Interviewer: The starting design is a 63-residue minibinder against the abasic site processing protein from Pseudomonadota.

Target: MCLNYKAGSKEIVAGLTGADIDGASSWSDEIWQDYAAPVIRAGQGGAPELIVGTYGMVPRRIQQPDIRQSTMNARAETIASKPAYSRQWHTVQTCLLPTQWFYEPNYESGFAERWAIGMADDQPFCVAGIWKPWTEEDGSCTFSFAQITINADGHPLMNLFHKPGEEKRSLVIVPRSQYRHWLNIDSPQAARAILALYPAGLMKAWRATKGRRTRPMPVSLF

Binder: MSSDDDDDEDKREMMELLLAFIEDAIERLKKVIEEKGMDRSMVEFIIRVIRRLLDLLEKVARR

How does it sit?

Designer: All structures and outcomes here are computed, not measured. On the binder's first helix, Asp10 and Glu13 form salt bridges with target Arg87 and Lys132, Met14 and Leu17 lie against target Ile62 and Trp134, and Phe21 meets target Val58, Gln69 and Thr71. On the second, Phe45 rests on target Asp66, Ile67 and Val219, while Arg52 pairs with target Asp66.

Interviewer: What do Arg12Glu, Leu17Ile and Arg28Glu do to the binder?

Designer: Predicted binding is greatly reduced. Leu17 sat against target Ile62, Ala84 and Trp134, and Arg28 against target Leu221. The candidate cannot be placed reliably, so the cause is unclear.

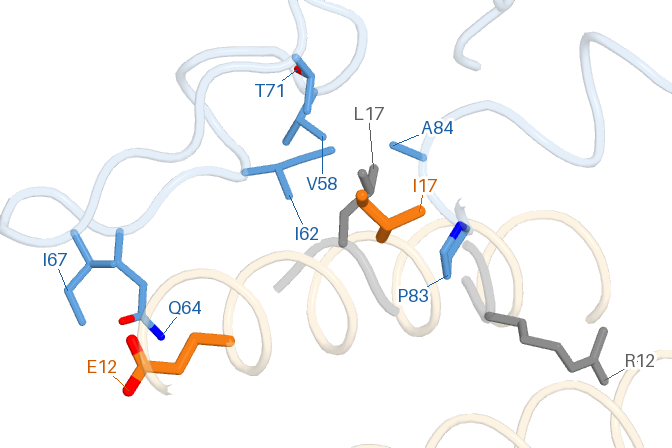
Leu17Ile and Arg12Glu, with old side chains gray, new ones orange, and target residues, including Ile62 and Ala84, blue. Throughout, dashed lines are the polar contacts of just the one model drawn; a bond that most other predictions lack is treated as absent in the text.

Interviewer: And Arg28Lys, Ile46Val and Leu53Ala?

Designer: That scores below the start. Lys28 still reaches target Leu221, but Val46 does not, and Ala53 only grazes target Gln64. The smaller side chains probably leave gaps.

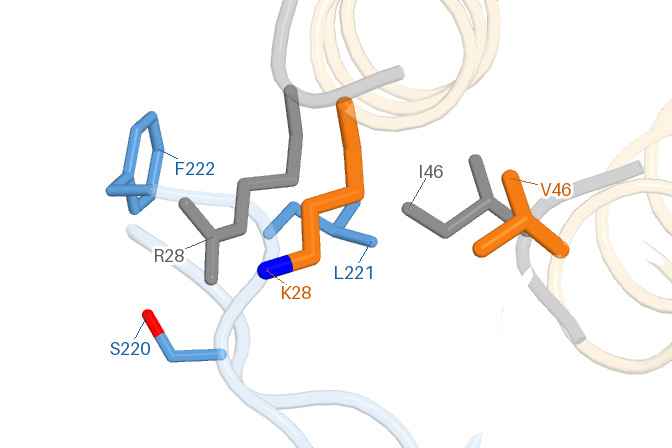
Arg28Lys and Ile46Val near target Leu221.

Interviewer: What about Arg28Gln, Phe45Leu, Leu53Trp and Leu56Ile?

Designer: Predicted affinity is lower. Trp53 adds a hydrogen bond to the backbone of target Ile62, but Leu45 keeps only target Ile67, losing Asp66 and Val219. Those losses may outweigh the gain.

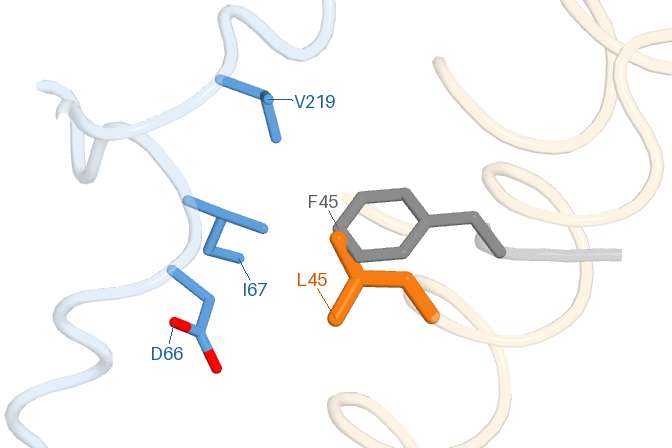
Phe45Leu beside target Asp66, Ile67 and Val219.

Interviewer: Glu16Leu, Leu18Val, Arg28Phe and Phe45Arg?

Designer: This is predicted to bind far worse, with no dependable placement. Arginine brings charge where Phe45 covered the target's nonpolar Ile67 and Val219, a plausible cost, though all four substitutions alter contacting residues.

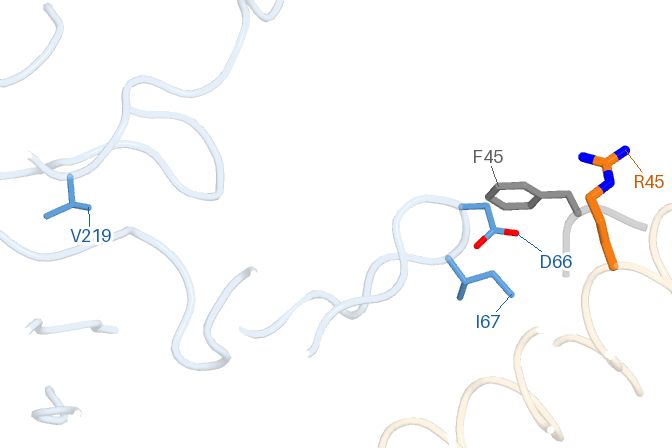
Phe45Arg with target Ile67 and Val219.

Interviewer: How do Ala25Gly, Phe45Tyr and Arg63Ser fare?

Designer: Predicted binding is reduced. Tyr45 keeps target Val219 but trades Asp66 and Ile67 for Leu221, which binder Arg28 lets go. Glycine may also loosen the first helix.

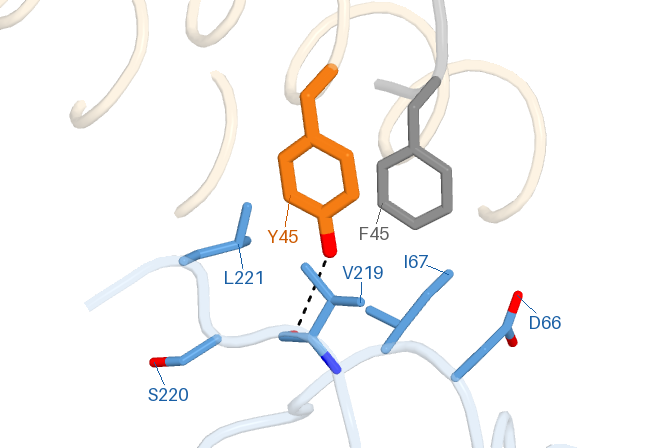
Phe45Tyr among target Ile67, Val219 and Leu221.

Interviewer: Met14Tyr, Phe21Gln and Val49Phe?

Designer: The candidate scores far below the start, and its position is uncertain. Met14 nestled among target Pro59, Arg61, Ile62 and Trp134, where a rigid ring may not fit. Gln21 also gives up an aromatic surface.

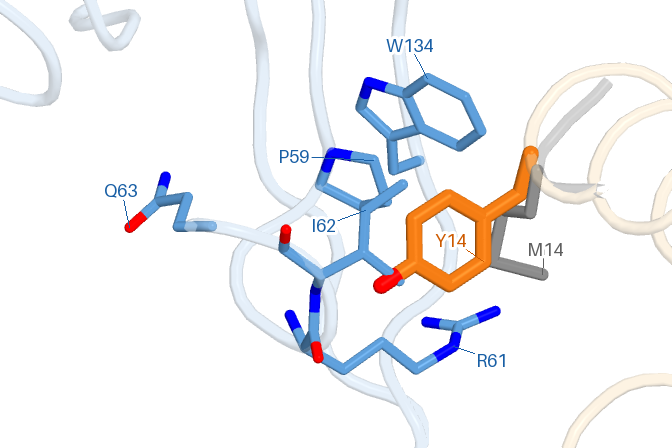
Met14Tyr overlaid on the earlier pose, near target Pro59, Ile62 and Trp134.

Interviewer: Asp24Phe, Phe45Asp and Leu56His?

Designer: Predicted affinity is much lower, without a trustworthy pose. Binder Asp24 and Leu56 only skimmed the target, so suspicion falls on replacing the well-packed Phe45 ring with a short acid.

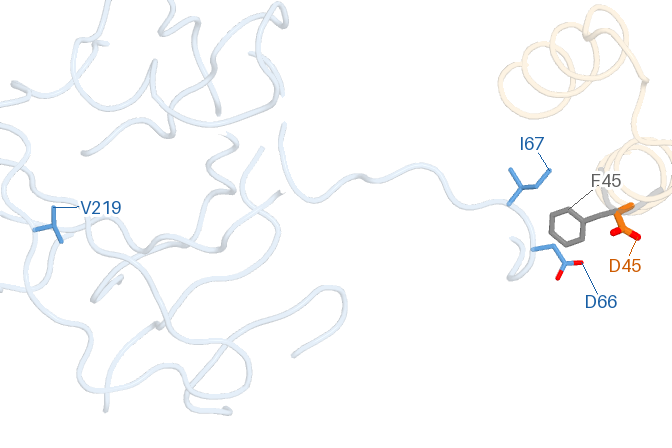
Phe45Asp beside target Asp66 and Ile67.

Interviewer: What happens with Met42Glu, Phe45Lys and Ala61Ser?

Designer: Predicted binding is sharply reduced. The binder shifts, and neither Glu42 nor Lys45 holds a steady contact. Both predecessors touched target Val219, which probably favors nonpolar neighbors.

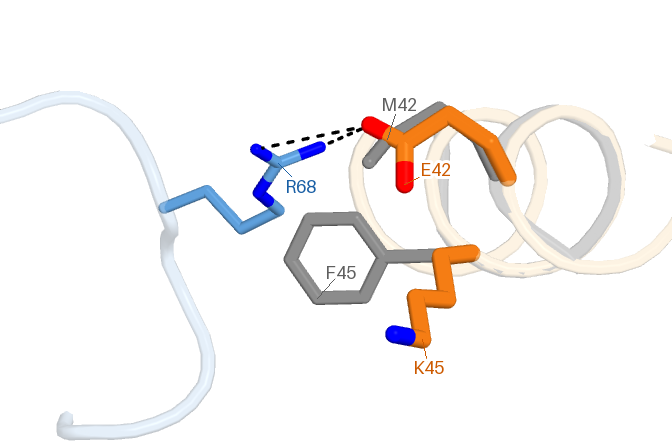
Phe45Lys and Met42Glu near target Arg68, with the old binder overlaid on the new pose.

Interviewer: Glu13Asp, Leu17Ile, Asp24Leu and Val49Tyr?

Designer: Predicted binding is improved, and this becomes the working design. Asp13 keeps both salt bridges and adds target Trp134, while Ile17 exchanges target Ile62 for Pro83. Leu24 meets target Phe222, and Tyr49 extends beyond target Ile67 to Gln64 and Leu221. Broader nonpolar coverage may explain it, but no substitution is isolated.

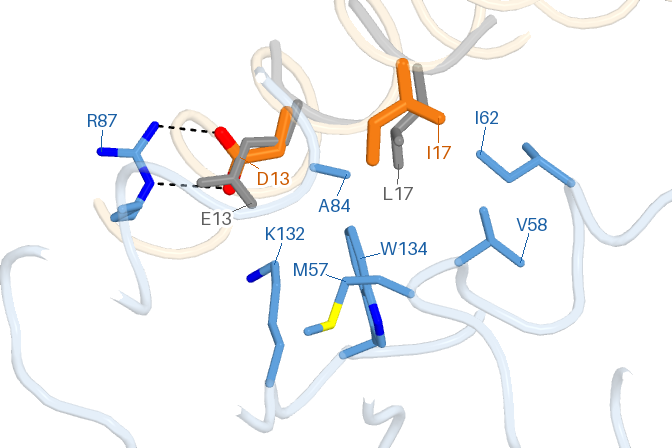
Leu17Ile and Glu13Asp with target Arg87, Lys132 and Trp134.

Interviewer: From there, Ala25Ser, Arg28Glu, Ser41Lys and Met42Glu?

Designer: Predicted binding is essentially unchanged, so these are not kept. Ser25 hydrogen-bonds to target Gln69, and Glu28 leaves target Leu221 for a salt bridge with Arg68, while binder Leu24 loses target Phe222. Polar gains seem to balance packing losses.

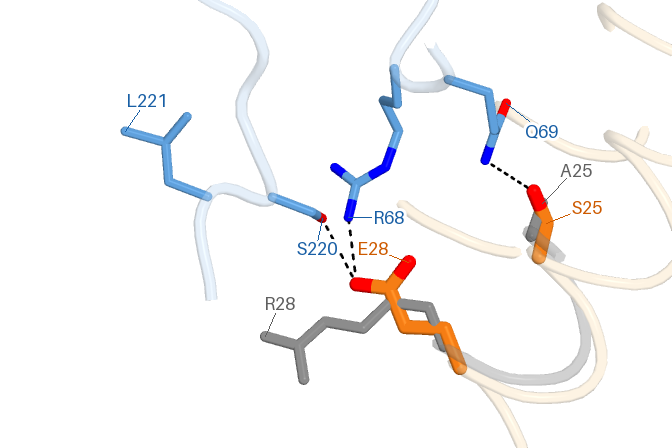
Arg28Glu and Ala25Ser near target Arg68, Gln69 and Leu221.

Interviewer: Glu16Asp, Arg52Lys and Leu56Phe?

Designer: That scores below the working design. Lys52 retains the salt bridge to target Asp66 but lacks arginine's hydrogen bond to target Gln64. Binder Phe56 gains contact with that glutamine as Tyr49 loses it, and Asp16 scarcely reaches target Pro83.

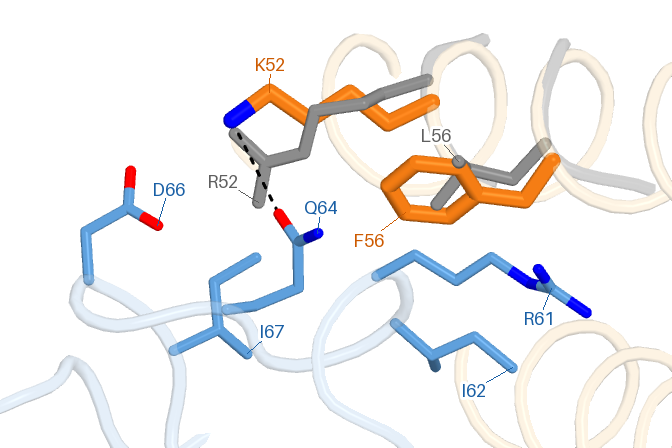
Leu56Phe and Arg52Lys beside target Gln64 and Asp66.

Interviewer: How about Asp7Arg, Ala25Ser and Phe45Lys?

Designer: Predicted affinity is far lower, and no reliable pose emerges. Ser25 was tolerated earlier and Asp7 merely brushed target Thr135, so removing Phe45 from target Ile67 and Val219 is the likeliest cause.

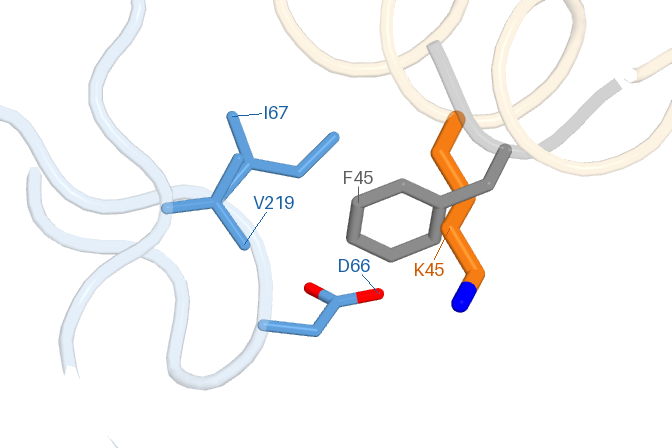
Phe45Lys with target Ile67 and Val219.

Interviewer: Met14Gly, Leu18Tyr, Phe21Val and Leu24Ile?

Designer: This candidate is predicted to bind much worse and has no clear placement. All four positions touched the target. Glycine removes the side chain lying against target Ile62 and Trp134, and Val21 may be too short for target Val58 and Thr71.

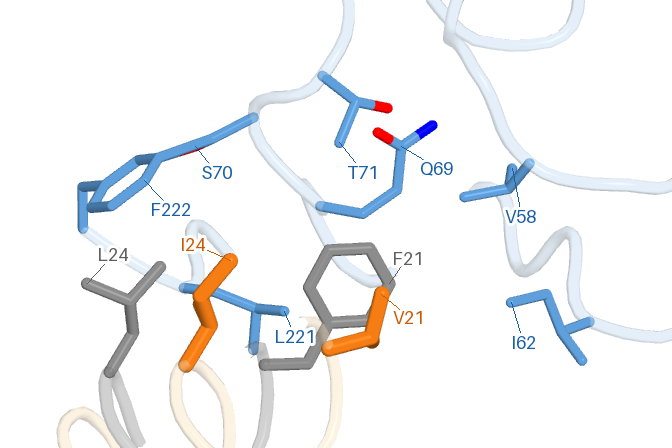
Phe21Val and Leu24Ile near target Val58, Thr71 and Phe222.

Interviewer: Glu9Gln, Glu16Asp, Leu18Ala and Tyr49Arg?

Designer: Together they score far below the working design. Gln9 forfeits a salt bridge to target Arg87, and Ala18 loses target Ile62. Arg49 hydrogen-bonds to target Gln64 but drops Leu221. The losses probably add up.

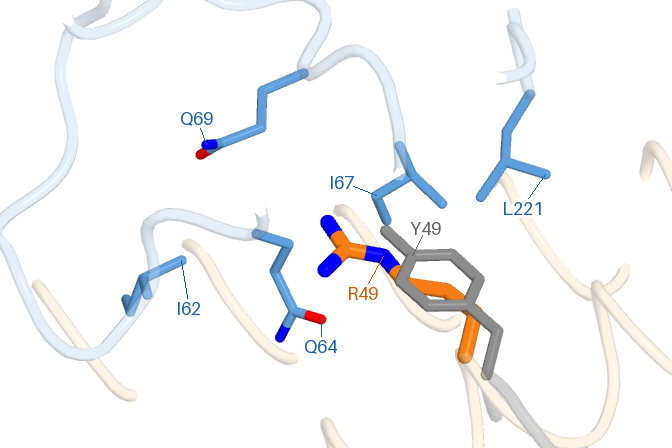
Tyr49Arg among target Gln64, Ile67 and Leu221.

Interviewer: Arg28Glu, Phe45Lys and Arg62Lys?

Designer: Predicted binding is greatly reduced, with the pose unresolved. Binder Arg62 had no steady contact and Glu28 was tolerated in another combination, again suggesting that lysine cannot replace the ring against target Ile67 and Val219.

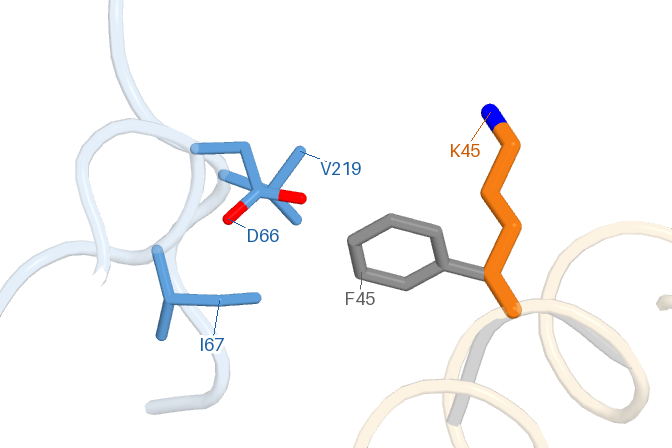
Phe45Lys overlaid on the earlier pose, beside target Ile67 and Val219.

Interviewer: And Met15Glu, Glu16Gly and Arg63Met?

Designer: Predicted affinity is higher, and all three are kept. Met63 settles against target Arg61, which may have repelled the former arginine, and Ile17 picks up target Ile62. Position 15 still has no steady contact, and Gly16 largely releases target Pro83, so their own contacts don't explain the gain.

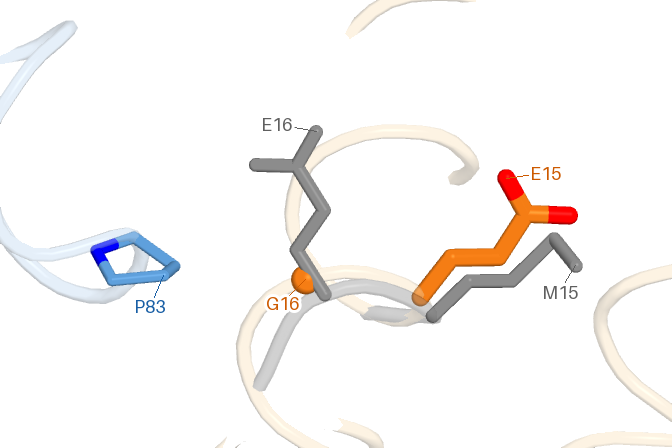
Glu16Gly and Met15Glu with target Pro83.

Interviewer: Which design comes out best overall?

Designer: That one, which is predicted to bind better than the start and has a confidently modelled interface. It carries Glu13Asp, Met15Glu, Glu16Gly, Leu17Ile, Asp24Leu, Val49Tyr and Arg63Met.

Its sequence: MSSDDDDDEDKRDMEGILLAFIELAIERLKKVIEEKGMDRSMVEFIIRYIRRLLDLLEKVARM

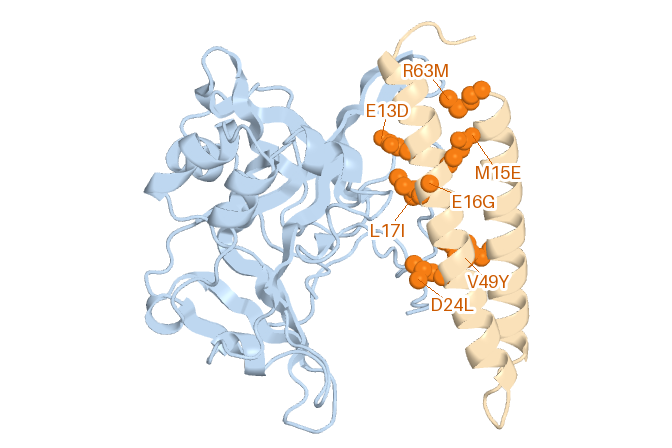
The final complex, with the target pale blue, the binder pale orange and substituted side chains as orange spheres.

Interviewer: So what does this target want from a binder?

Designer: The predictions favor a broad nonpolar face edged with complementary charges, although substitutions came in groups, so each preference is an inference.

On the binder's first helix, they favor acids at 9, 10 and 13 facing target Arg87 and Lys132. Met14 and sizeable aliphatic residues at 17 and 18 cover the patch around target Ile62 and Trp134, followed by phenylalanine at 21 and leucine at 24.

Along the second, they favor Phe45 and Tyr49 across target Ile67, Val219 and Leu221, with Arg52 engaging both Gln64 and Asp66 on the target. Beyond it, uncharged Met63 suits target Arg61.

Above all, they argue against charge at binder position 45: every candidate carrying it scores far below its working design, while those with leucine or tyrosine there fall less. They also discourage shrinking the packed side chains at 14, 18, 21, 46 and 53, or counting on a new hydrogen bond to make up for lost packing.